Target, a DUF6265 domain-containing protein from Bacteroidota: MKLPFITLFLVAIITGIQAQNISKETTSNFEKLSWLTGTWNRTNVKPGRTAHERWEMAGKYEMKGYGISMKEKDTAFVEKIRLVIKDDHIWYVADVPENKEPVYFKLTTITADGFTCENPAHDFPKRIDYKLNGNKLTATISAGDKAMTYLFERK

Starting minibinder, 67 residues: MAEQISREEFDALLADPELRVVEALGILGSVKFQAADGREYYYVGDREEVAAMAARLLQKIREQQQQ

Structure prediction before any mutation:
Amino acid sequence: MKLPFITLFLVAIITGIQAQNISKETTSNFEKLSWLTGTWNRTNVKPGRTAHERWEMAGKYEMKGYGISMKEKDTAFVEKIRLVIKDDHIWYVADVPENKEPVYFKLTTITADGFTCENPAHDFPKRIDYKLNGNKLTATISAGDKAMTYLFERK
Amino acid sequence: MAEQISREEFDALLADPELRVVEALGILGSVKFQAADGREYYYVGDREEVAAMAARLLQKIREQQQQ
């Protein structure tokens, strides 16, 4: 008698996140983030390096971001981030494939010229702030009294 | 609870063949990892520095997983 097949199907249960309804408040807030699209060149990097951050729409309510660092003429690092709606909240998501799971920061303040997102349980950072001023962008990452500030200009 | 470590301590840990990356967040300035004793450590630094360190560590792990 032949042995039965050994195929184990992992049922990828696509759990529709509850109701999948998105409030007008959340969609209106997400639309306030459209200024982020494009390329932002770092202006305060160490000698011998260049860096930029690029954002693009990936759907009506999803943005894909790429943090790109270069040393001399070679790409040294590319890292993916996202802005997404999940459970009627907006999330800044650091999604590195080698990590066990993505890291989510909830947007807690959204204005026409910036946003704050937070994950109080995370070791560092616990808070991320993006602030637009004309063609300049300031990103601040922090936890407690430790903060680091990154300056960009729109390309 | 994860313990924050210095750059010198992090560089010493890179020699550990059983080091595991728990969370690499280069553009967010942190790398968290687990040593053979099961304790978690994290390093916090400048975004470009940490991104380069994270990339080198992840590449090392991929090479070690090649048979």

The site lies across the target's strands and adjoining loops. It offers hydrophobic side chains such as F77, I81, F105, F124 and I128, along with charged ones such as R42, E53, E79, E98 and D123. Every structure and binding outcome here is computed, not measured. Each candidate is compared with the parent sequence, meaning the best design so far.

The first candidate changes A to P at position 2, G to P at 26 and S to A at 30. Originally, A2 grazes target D123, G26 makes a backbone hydrogen bond to target E79, and S30 hydrogen-bonds to target F124's backbone. After these mutations, the binder shows a predicted gain in affinity and becomes the parent sequence. P2 rests on target D123, P26 meets target F77 and E79, and A30 stays against target F124 without the hydrogen bond. Proline may stiffen the loops, but no single mutation can take the credit.

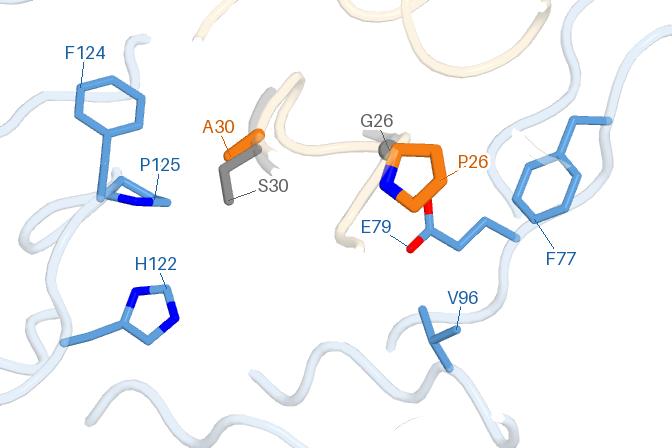
Binder G to P at 26 and S to A at 30, old side chains gray and new orange, with target F77, E79, V96, H122, F124 and P125 in blue. Here and below, any dashes link polar atoms that lie close in one sampled model; the discussion ignores those that don't recur across predictions.

Next is Y to F at position 42, where the binder's third strand touches target F124. The variant's predicted affinity is maintained, so the parent sequence stays. Phenylalanine makes the same contact, suggesting the hydroxyl is dispensable.

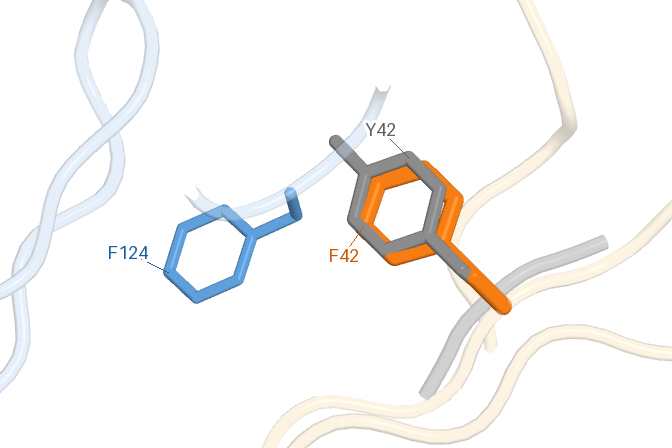
Binder Y to F at 42, beside target F124.

Now take P to I at position 26, A to T at 30 and E to R at 48. P26 touches target F77 and E79, A30 touches target F124, and E48 forms a salt bridge with target R42. Carrying these, the binder is predicted to be far weaker, with no reliable bound arrangement. Putting a positive charge opposite target R42 is a plausible cause, though it is not tested alone.

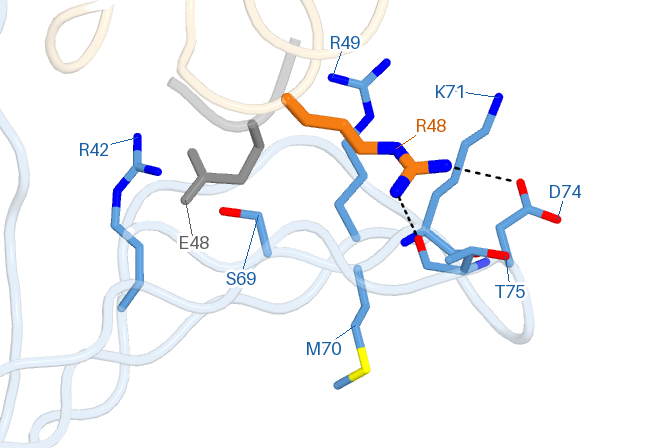
Binder E to R at 48, with target residues including R42, R49 and S69.

A to S at position 52 alters a second-helix residue with no lasting target contact. After this mutation, modelled affinity is level with the parent sequence, which is kept. Serine only brushes target R49, probably too lightly to matter.

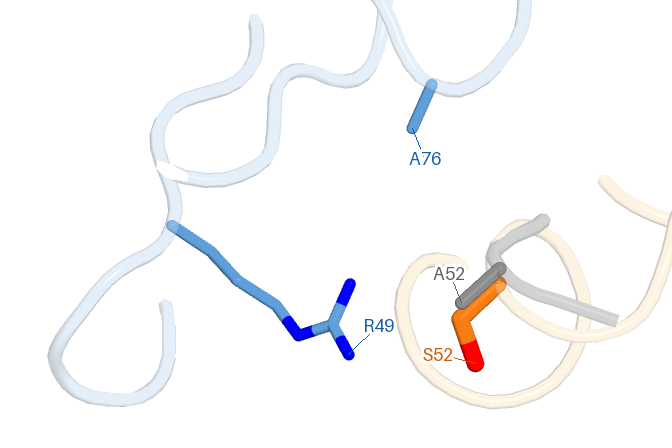
Binder A to S at 52, with target R49 and A76.

E to R at position 40 reverses a third-strand charge lying near the similarly negative target D123. The variant's predicted affinity decreases. Arginine finds no stable partner, and binder P26, A54 and L58 lose contact with target F77. Relieving repulsion might be expected to help, and the local contacts do not explain the loss.

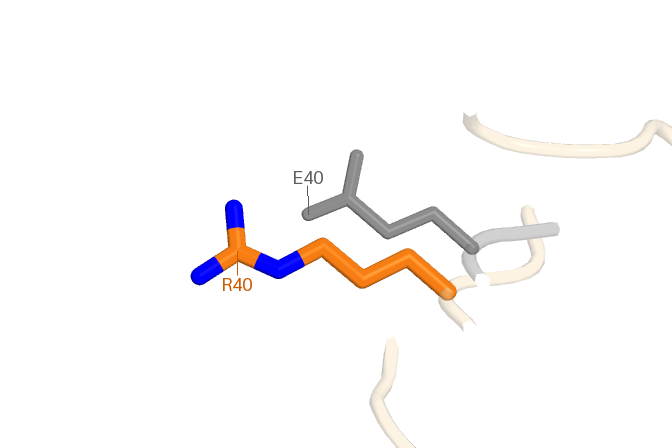
Binder E to R at 40, with no target residue near enough to draw.

Another candidate combines P to A at position 2, P to R at 26 and A to E at 54. The old residues touch target D123, target F77 and E79, and target F77, respectively. With these, the binder is expected to be much weaker. Its pose shifts: R26 forms salt bridges with target E79 and E98, but E54 sits near that same negative E98, and binder E23 loses target H122. The new salt bridges apparently cannot repay the disruption.

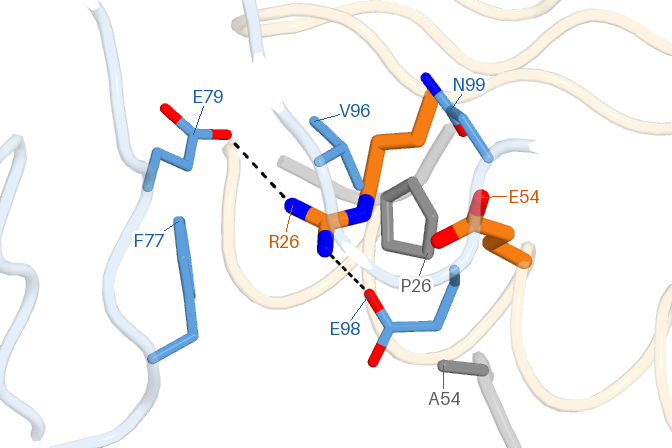
Binder P to R at 26 and A to E at 54, old binder overlaid on the new pose, with target F77, E79, V96, E98 and N99.

Consider E to A at position 23, L to V at 25 and L to E at 28. E23 hydrogen-bonds to target H122, L25 touches target V103, and loop residue L28 nestles among target F105, P125, I128 and I141. After these mutations, computed affinity falls sharply, and no dependable pose emerges. Burying a carboxylate in that hydrophobic pocket is probably costly, though the other mutations may contribute.

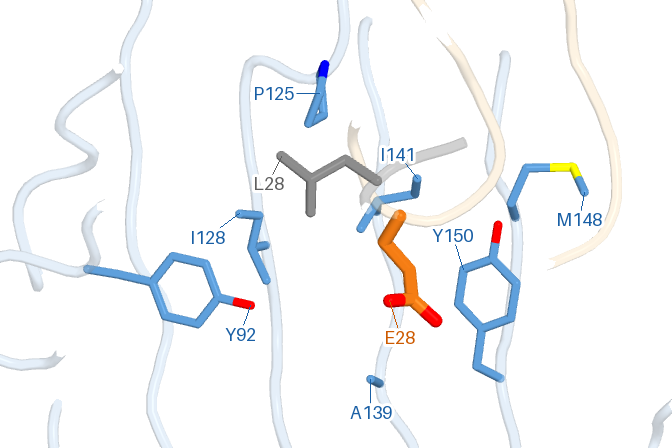
Binder L to E at 28, overlaid on the earlier pose, with target residues including Y92, P125, I128 and I141.

V to I at position 44 enlarges a third-strand residue touching target F124, K146 and M148. The variant's modelled affinity holds steady, and it is not adopted. Isoleucine keeps target F124 and M148, so the extra carbon seems tolerated without adding much.

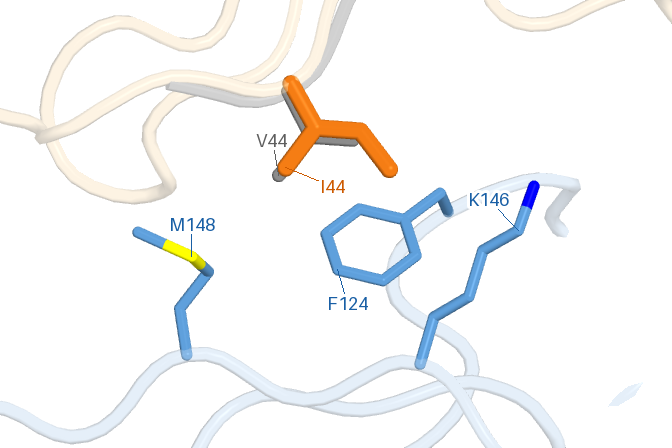
Binder V to I at 44, with target F124, K146 and M148.

P to L at position 26 replaces the loop proline lying against target F77 and E79. Carrying leucine, the binder is predicted to be weaker. Leucine touches both residues too, but binder L58 loses target F77 and V96. Proline's value may therefore lie in its compact ring and the loop shape it imposes.

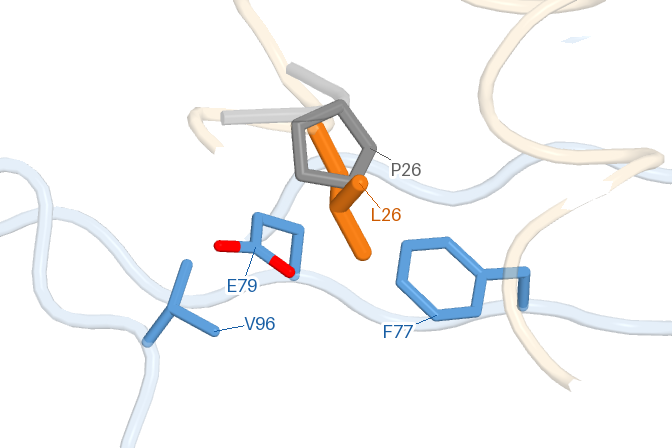
Binder P to L at 26, with target F77, E79 and V96.

The next candidate has P to Y at position 26, R to Y at 47 and I to H at 61. P26 touches target F77 and E79, R47 pairs with target E53 and lies on target Y150, and I61 touches target E98. After these mutations, the binder shows a large predicted loss in affinity. Y26 adds target V96 and E98, but Y47 moves to target S69 and F77, H61 disengages, and binder E48 loses target R42. Losing both helix salt bridges may outweigh the added packing.

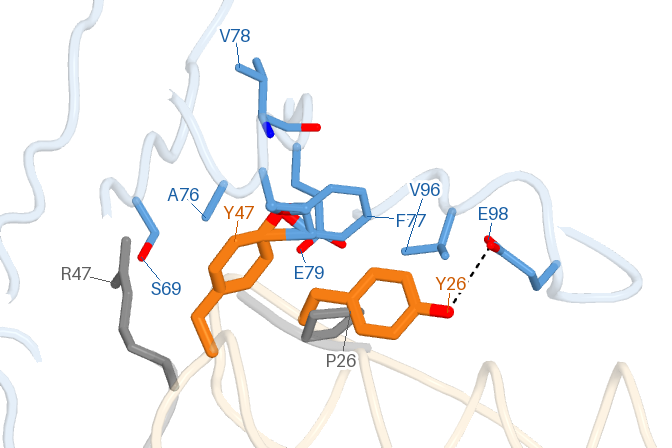
Binder R to Y at 47 and P to Y at 26, with target residues including S69, F77, E79 and E98.

D to Y at position 46 replaces a loop residue that forms a salt bridge with target R42. The variant's computed affinity is about unchanged, and the parent sequence stays. Tyrosine lies against target M148 and Y150, plausibly an even trade of charge pairing for packing.

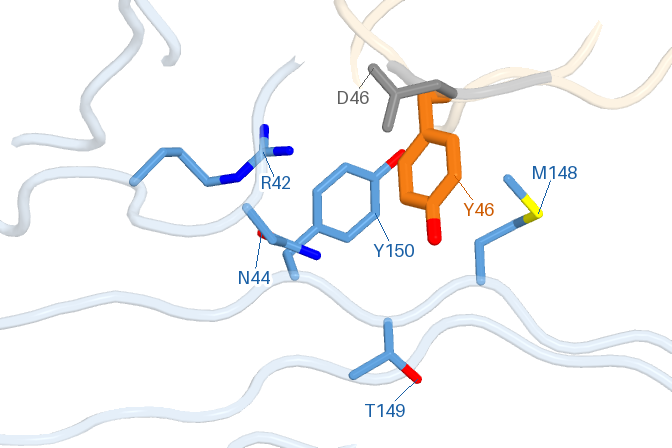
Binder D to Y at 46, with target residues including R42, M148 and Y150.

Y to F at position 42 and A to S at 52 now return alongside A to H at 54. Beforehand, Y42 touches target F124, A52 has no lasting partner, and A54 touches target F77. Carrying all three, the binder is predicted to be stronger and becomes the parent sequence. F42 keeps target F124, S52 reaches target F77, and H54 meets target E98. The first two were neutral alone, which points to histidine, a reasonable neighbour for an acid, or to the combination.

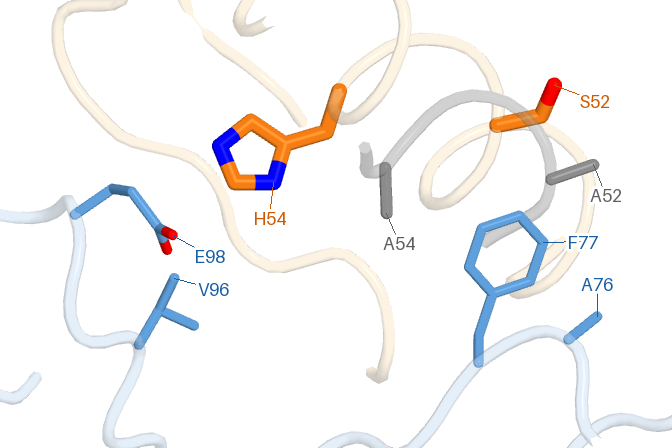
Binder A to H at 54 and A to S at 52, with target A76, F77, V96 and E98.

E to R at position 40 is tried on this new parent sequence, where E40 has no persistent target contact. After the mutation, predicted affinity is about level, and E40 stays. Arginine again finds no partner. Its earlier cost evidently depends on the surrounding sequence.

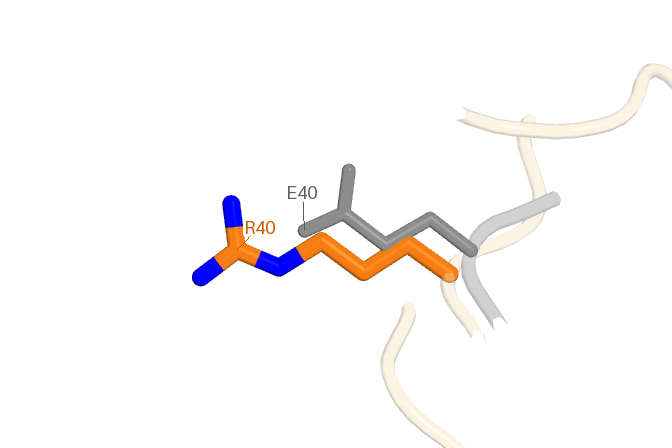
Binder E to R at 40, with no target residue within drawing range.

K to T at position 32 replaces the second-strand lysine that forms a salt bridge with target D123. The variant's predicted affinity drops steeply. Threonine only skims target F124, the pose shifts, and binder E23 loses target H122 and V103. Since this mutation stands alone, it suggests the long, positive side chain helps hold the binder in register.

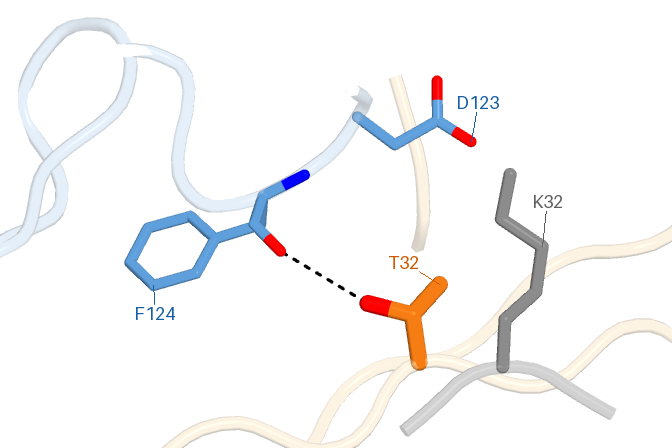
Binder K to T at 32, with target D123 and F124.

I to T at position 27 changes a loop residue resting on target E79 and I81. With threonine, the binder is expected to be weaker. Both contacts persist, but a smaller, more polar side chain probably covers the hydrophobic target I81 less well.

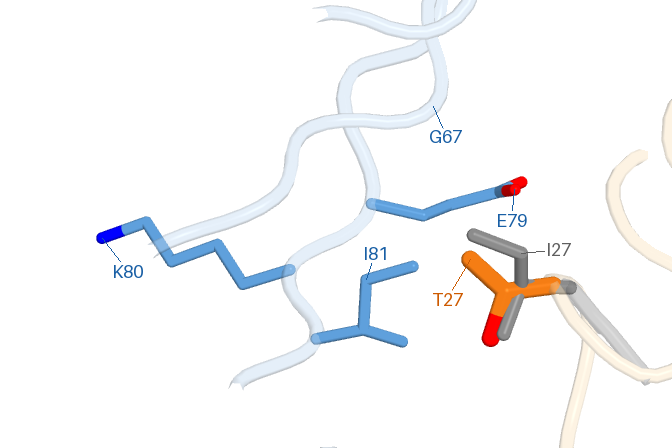
Binder I to T at 27, with target G67, E79, K80 and I81.

V to L at position 31 alters a second-strand residue with no regular target contact. After this mutation, modelled affinity rises, and the candidate becomes the parent sequence. Leucine does not engage the target either, but binder M1 now reaches target F124 and K146, and binder V21 reaches target E98. Other contacts go, including binder H54's with target E98. The benefit is presumably indirect, perhaps through the binder's internal packing.

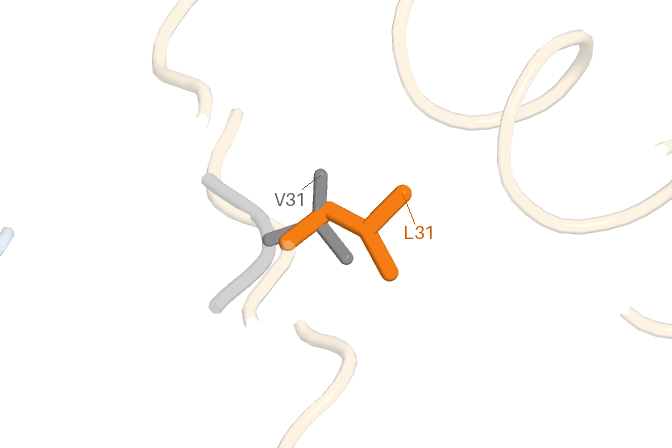
Binder V to L at 31, with no target residue close enough to show.

Next come A to V at position 30, F to L at 42 and R to H at 47. A30 and F42 both touch target F124, while R47 engages target E53 and Y150. The variant's computed affinity decreases greatly. V30 keeps target F124, but L42 leaves it. H47 retains target Y150 and hydrogen-bonds to target E79, without the salt bridge to target E53. Lost aromatic packing and lost charge pairing could both contribute.

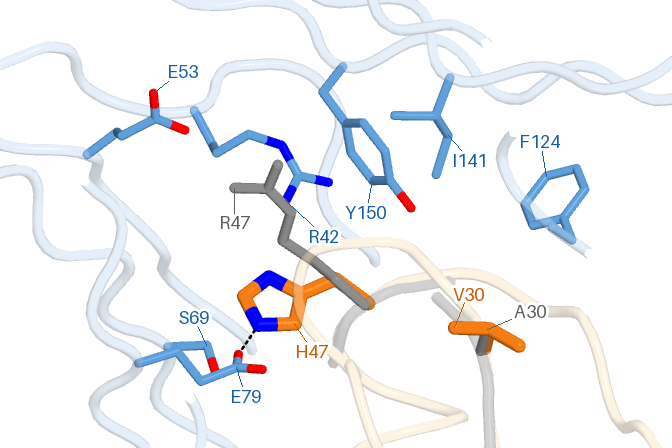
Binder R to H at 47 and A to V at 30, with target residues including E53, E79, F124 and Y150.

Another candidate has L to Q at position 28, V to I at 44 and E to Q at 48. L28 fills the target's hydrophobic pocket, V44 touches target F124 and K146, and E48 pairs with target R42. Carrying these, the binder is predicted to be much weaker and cannot be placed with confidence. Isoleucine at 44 was tolerated earlier, so suspicion falls on the glutamines, one bringing polarity to the pocket and the other removing a charge.

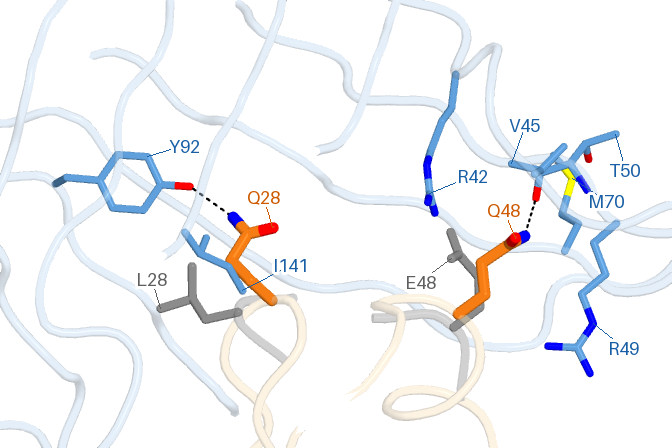
Binder L to Q at 28 and E to Q at 48, with target residues including R42, R49, Y92 and I141.

Now take L to E at position 25, V to F at 44 and A to I at 51. L25 touches target V103, V44 touches target F124 and K146, and binder A51 touches target F77. After these mutations, the binder shows a large predicted loss in affinity. The pose shifts, with E25 leaving target V103 to hydrogen-bond to target H122. F44 spreads onto target A147 and M148, while I51 keeps target F77. Added bulk or the loss of a hydrophobic contact may be what displaces the binder.

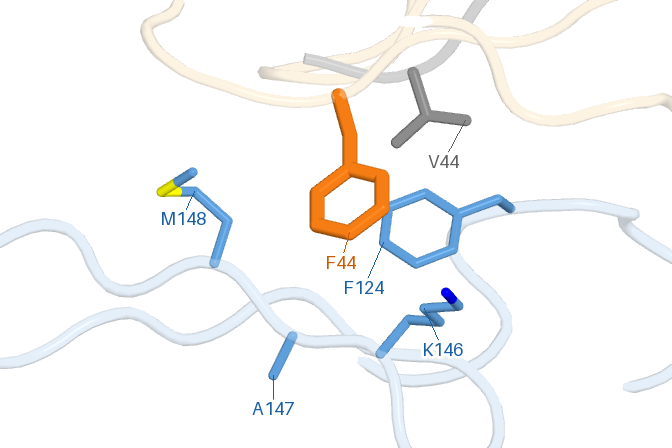
Binder V to F at 44, with target F124, K146, A147 and M148.

The best design overall is the candidate that introduced leucine at position 31: MPEQISREEFDALLADPELRVVEALPILGALKFQAADGREYFYVGDREEVASMHARLLQKIREQQQQ

It differs from the start by P2, P26, A30, L31, F42, S52 and H54. It is predicted to bind far better than the starting minibinder, with a confidently modelled interface.

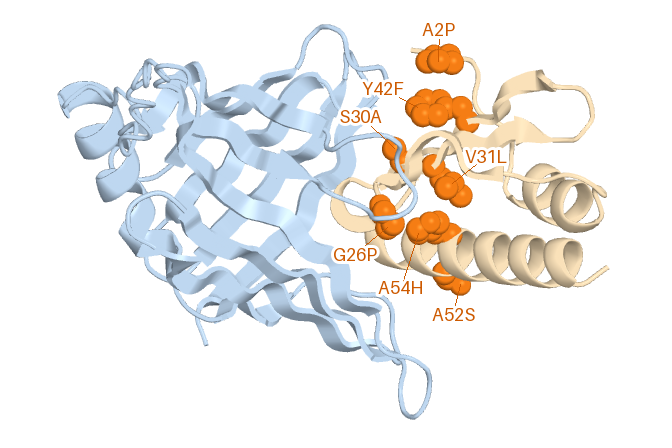
The final complex, with the target pale blue, the binder pale orange and side chains that differ from the start as orange spheres.

Against this target, the predictions favor a hydrophobic stretch at binder positions 25 to 28. That means leucine on target V103, proline against target E79, isoleucine on target I81, and leucine in the pocket of target F105, P125, I128 and I141. A second nonpolar patch, binder A30, F42 and V44, surrounds target F124, with tyrosine tolerated at 42 and isoleucine at 44. Small helix residues at binder 51 and 52 lie on target F77, and leucine is preferred to valine at 31 despite making no steady target contact.

Around these patches, the predictions favor matched polar partners: binder K32 with target D123, binder R47 with target E53, binder E48 with target R42, and binder E23 with target H122. Single mutations argue against threonine at 32 or 27 and leucine at 26. Combined mutations argue, less directly, against polar residues at 25 or 28, other large residues at 26, and giving up the charges at 47 or 48. Extra contacts that come with a displaced pose are not favored either.